Scientist: The target is an ArsR family transcriptional regulator from Gammaproteobacteria: MAIDKVMSEHQRLSILLALGAMNGYQTNDSMLQSACAAYGHTMSNDRVLSHLAWLKEQGLVSLESNGAYTMATLSGRGQDVSNGMATCPGVKKPRAK

The starting antibody Fv is: VH: QVQLQESGPGLVKPSETLSLTCTVSGFSVSKGLWHWVRQAPGKGLEWLGVILPGGFTNYNTPFTSRLTISVDTSKNQFSLKLSSVTAADTAVYYCARQGQLYLVHWGQGTLVTVSS VL: EIVLTQSPDFQSVTPKEKVTITCRASQSVGIFLHWYQQKPDQSPKLLIKHASTLESGIPSRFSGSGSGTDFTLTINSLEAEDAATYYCQQGNKFPFTFGQGTKLEIK

Colleague: The structures and outcomes here come from computation rather than measurement.

Scientist: Numbering the heavy chain (HC) and light chain (LC) each sequentially, how does LC I31N/N92D fare?

Colleague: It ranks far worse than the starting design, which remains the parent. In the parent, LC I31 in CDR-L1 rests against target Y69, while LC N92 in CDR-L3 hydrogen-bonds to target N28 and S30 and pairs backbones with target M31. Losing a hydrophobic contact or adding a charge could hurt, but the mutant has no reliable pose, and neither edit can be singled out.

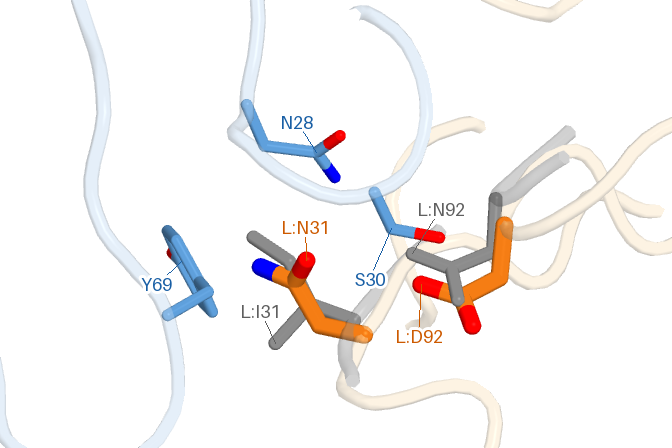
LC I31N/N92D is overlaid on the parent's pose near target N28, S30 and Y69, with old side chains gray, new ones orange and target residues blue. Only one of the repeated predictions is pictured each time, with dashes for its possible hydrogen bonds; the text goes by what most predictions agree on, which may be fewer bonds.

Scientist: What about LC N92L alone?

Colleague: It is predicted to bind far worse. Leucine is close to asparagine in size but cannot make its side-chain hydrogen bonds to target N28 and S30. That suggests this parent depends on them, though the mutant cannot be placed with confidence.

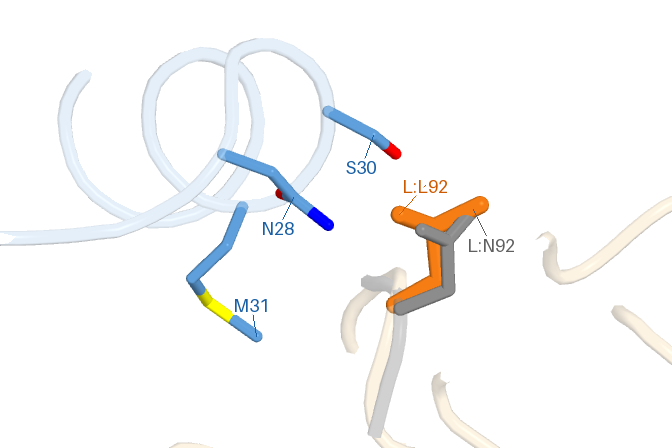
LC N92L is overlaid on the parent's pose beside target N28, S30 and M31.

Scientist: And LC F32M/N92L?

Colleague: This also underperforms badly in silico. The ring of LC F32, in CDR-L1, lies against target N28 and Y69, and methionine replaces it with a flexible chain. No dependable pose emerges, and since LC N92L is already very damaging alone, we learn little about the methionine.

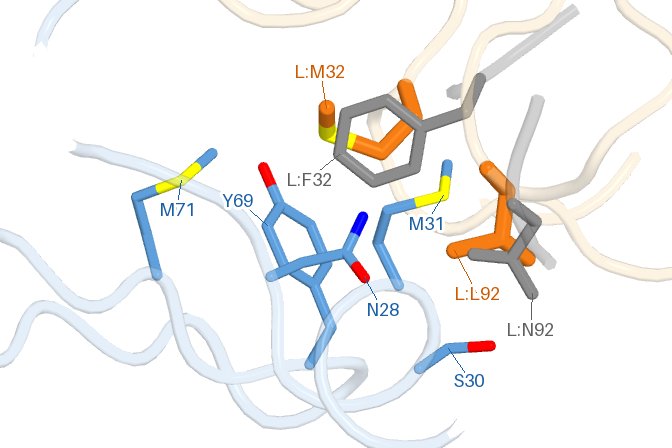
LC F32M/N92L is shown with target N28, S30, M31, Y69 and M71.

Scientist: What happens with HC F56Y/G99L?

Colleague: The mutant ranks better and becomes the parent. In CDR-H3, glycine only grazes target N23, whereas leucine supplies a side chain that settles against this loop residue. In CDR-H2, tyrosine keeps the phenylalanine's contact with target Y39 but not with A38. The added leucine packing is a plausible source of the gain, but the edits are not tested separately.

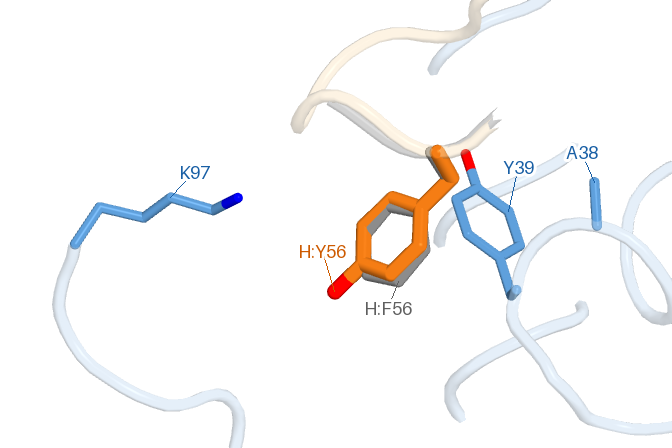
HC F56Y appears with target A38, Y39 and K97.

Scientist: How does HC Y56L/Q100Y compare with that parent?

Colleague: It is predicted to be severely damaging. It removes the aromatic ring lying against target Y39 and puts a bulky one at HC 100, where glutamine now just brushes target N23. Lost packing or crowding could be responsible, but there is no trustworthy pose to distinguish them.

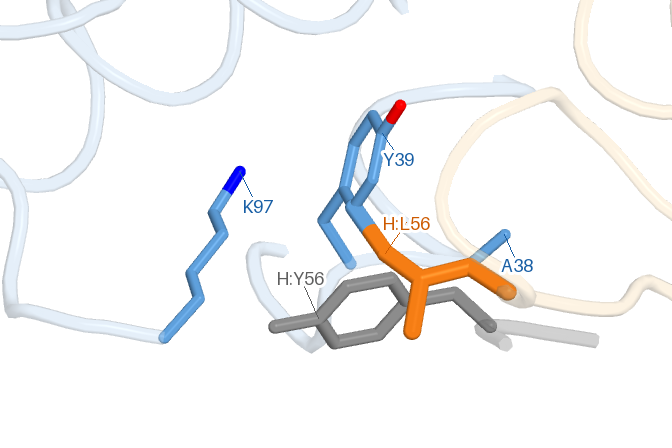
HC Y56L is drawn beside target A38, Y39 and K97.

Scientist: What does HC L101N do?

Colleague: It outperforms the parent in silico and is carried forward. This CDR-H3 leucine leans on target M31, while asparagine instead hydrogen-bonds to T27 and N28 on a target strand. An amide can both donate and accept hydrogen bonds, which probably suits that polar patch. Nearby, LC N92 gives up its hydrogen bonds to target S30, and LC K93 comes to rest against that serine.

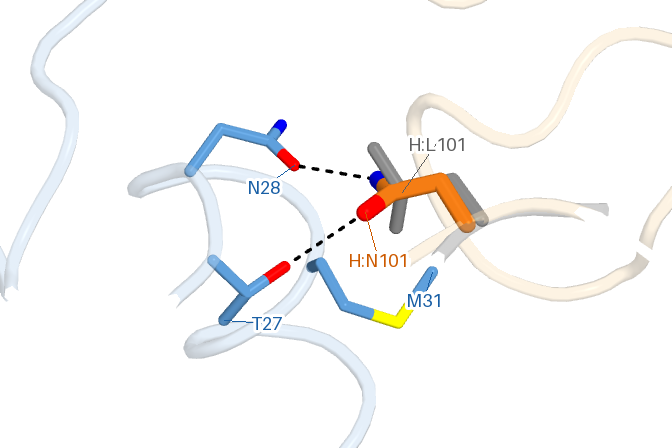
HC L101N is shown among target T27, N28 and M31.

Scientist: And HC N58Y?

Colleague: That edit is predicted to be advantageous, so it joins the parent. The CDR-H2 asparagine hardly reaches target S34 and A38, but tyrosine sits against A38. Alanine's small side chain probably leaves room for a broad ring to cover this part of the helix.

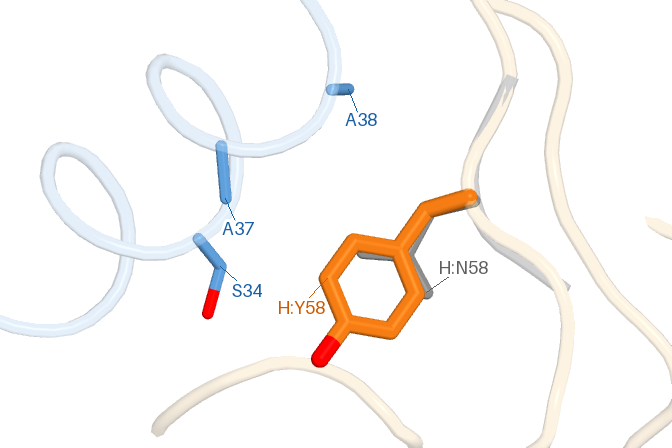
HC N58Y appears beside target S34, A37 and A38.

Scientist: How about LC K93N?

Colleague: It ranks about level with the parent, which stays as it is. Lysine and asparagine both lie against target S30, so this CDR-L3 contact does not seem to need a positive charge.

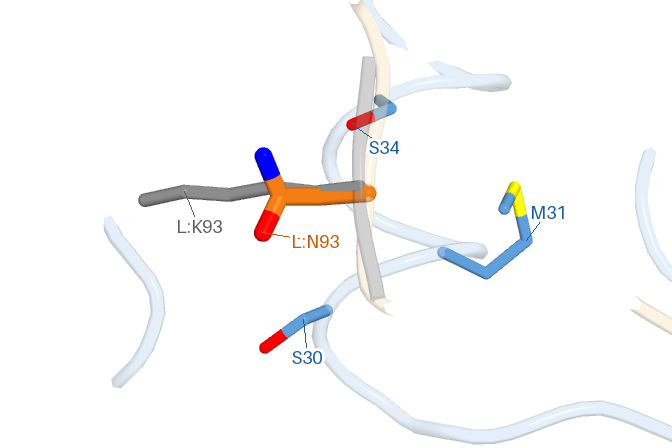
LC K93N is drawn with target S30, M31 and S34.

Scientist: What comes of HC K31G?

Colleague: It is predicted to be tolerated, without a gain, and is not kept. This CDR-H1 lysine only skims target A21, and glycine makes no lasting contact. There is apparently little to lose here.

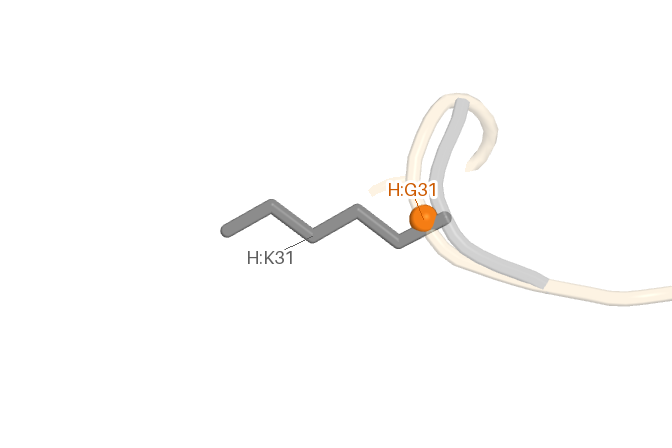
HC K31G is shown with no target residue close enough to draw.

Scientist: And HC K31V with LC N92F?

Colleague: The pair performs much like the parent in silico and is not adopted. Valine, like lysine, scarcely meets target A21. At LC 92, phenylalanine loses the side-chain hydrogen bond to target N28, retains the backbone bonds to N28 and M31, and spreads against target N28, S30 and Y69.

Elsewhere, HC Y58 gains contact with target S34, and LC F94 takes over target A35 from HC L52. HC N101 loses its bond to target N28, and LC I31 leaves target Y69. New packing may offset these losses. Since the parent has changed since LC N92L, this does not show that phenylalanine suits the site better than leucine.

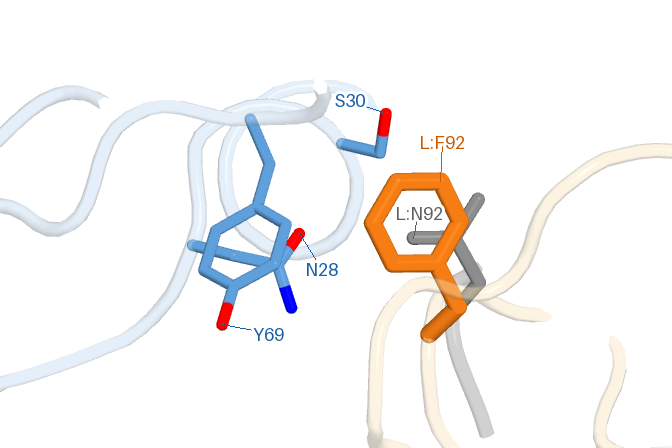
LC N92F appears with target N28, S30 and Y69.

Scientist: Where does LC E55V/N92D rank?

Colleague: About even with the parent, which is retained. Neither glutamate nor valine at LC 55, in CDR-L2, makes steady contact. Aspartate at LC 92 preserves the asparagine's hydrogen bonds to target N28 and M31. The earlier drop with LC I31N/N92D may therefore reflect LC I31N, or a starting design that relies more heavily on LC N92.

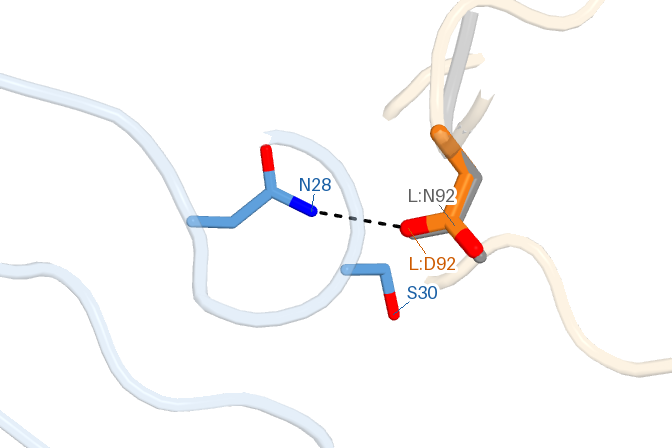
LC N92D is shown next to target N28 and S30.

Scientist: What is the effect of HC P53A?

Colleague: The mutant is predicted to bind worse. This CDR-H2 proline fits against target A21, while alanine makes only glancing contact with target A21 and Y39. The proline ring probably provides useful packing and may also hold the loop in shape.

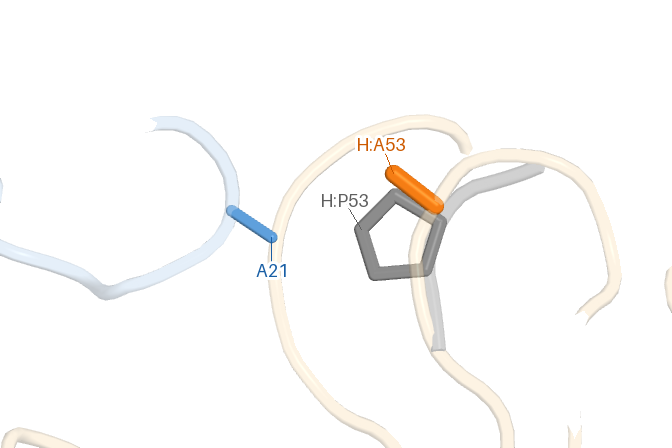
HC P53A is drawn beside target A21.

Scientist: And LC F32N?

Colleague: It ranks far worse. In this parent, phenylalanine lies against target N28, Y69 and M71, and asparagine trades all of that for a hydrogen bond to N28. HC N101 and LC N92 also lose their bonds to target N28, picking up packing with target M31 and a bond to target S30, respectively. The ring seems both to cover the surface and to support the neighboring polar contacts.

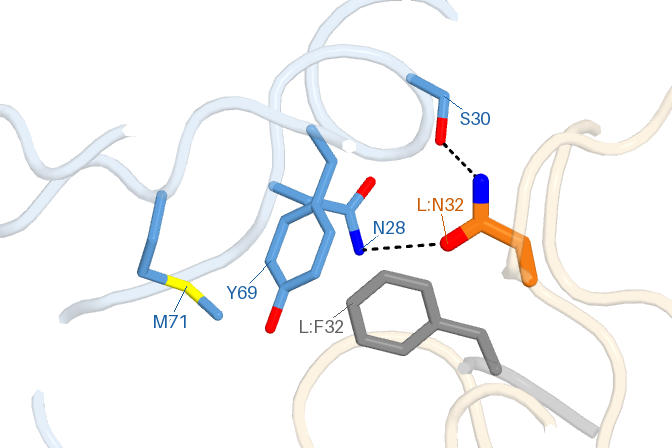
LC F32N appears among target N28, S30, Y69 and M71.

Scientist: How does LC K93L do?

Colleague: Predicted binding is essentially unchanged, and lysine stays. Leucine rests against target S30, as lysine and asparagine do, so charged, polar and hydrophobic side chains all appear to serve.

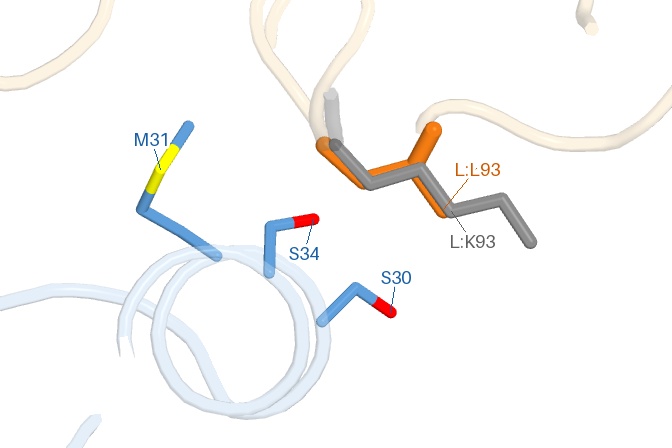
LC K93L is shown with target S30, M31 and S34.

Scientist: What about LC G30V?

Colleague: It underperforms the parent in silico. The CDR-L1 glycine only brushes target Y69, while valine presses against target A68 and Y69. HC Q100 gains a hydrogen bond to target Q26, and HC N101 gains contact with target M31. Meanwhile, a backbone bond from LC N92 moves from target N28 to S30, and LC K93 leaves that serine. The added contacts do not explain the decline, though a branched residue might strain the loop or shift the fit.

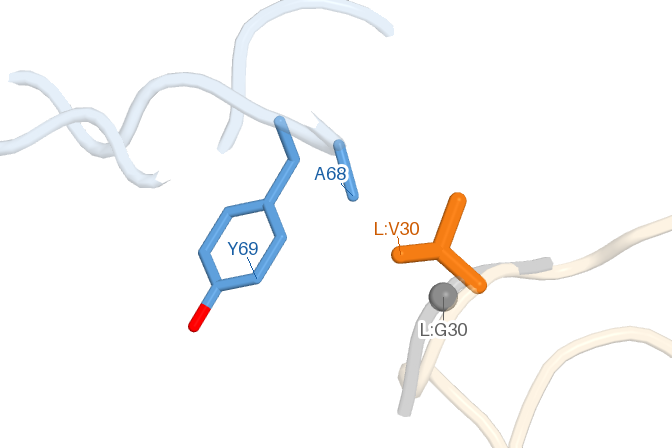
LC G30V is drawn next to target A68 and Y69.

Scientist: Which design ranks best overall?

Colleague: The one carrying HC F56Y/N58Y/G99L/L101N, with the LC unchanged. It is predicted to bind far better than the start, and its interface is modelled with confidence: VH: QVQLQESGPGLVKPSETLSLTCTVSGFSVSKGLWHWVRQAPGKGLEWLGVILPGGYTYYNTPFTSRLTISVDTSKNQFSLKLSSVTAADTAVYYCARQLQNYLVHWGQGTLVTVSS VL: EIVLTQSPDFQSVTPKEKVTITCRASQSVGIFLHWYQQKPDQSPKLLIKHASTLESGIPSRFSGSGSGTDFTLTINSLEAEDAATYYCQQGNKFPFTFGQGTKLEIK

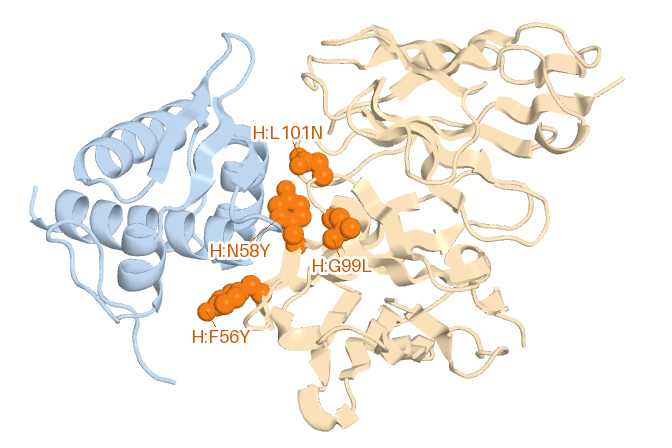
The whole final complex is shown with the target pale blue, the binder pale orange and the side chains that differ from the start as orange spheres.

Scientist: So what does this target want from a binder?

Colleague: The predictions favor hydrophobic and aromatic packing around a polar patch at target N28. HC L52, Y56 and Y58 cover the target's helical A35, A38 and Y39, while HC L33, P53 and L99 meet target A21, M22 and N23. LC I31 and the ring of LC F32 share target Y69, with that ring also reaching target N28 and M71. LC F94 and F96 lie against target M31, and LC F94 also meets target S34.

At the polar patch, they favor a small hydrogen-bonding side chain at HC 101 and backbone bonds from LC 92 to target N28 and M31. Asparagine is a sound choice at LC 92, although the improved parent tolerates aspartate or phenylalanine in paired edits. HC 31 and LC 93 accept varied side chains, and LC 55 appears permissive too.

The predictions argue against shrinking HC P53, replacing LC F32 with a small polar residue, putting valine at LC G30, or combining HC Y56L/Q100Y. At least in the starting design, they also disfavor LC N92L and LC I31N/N92D.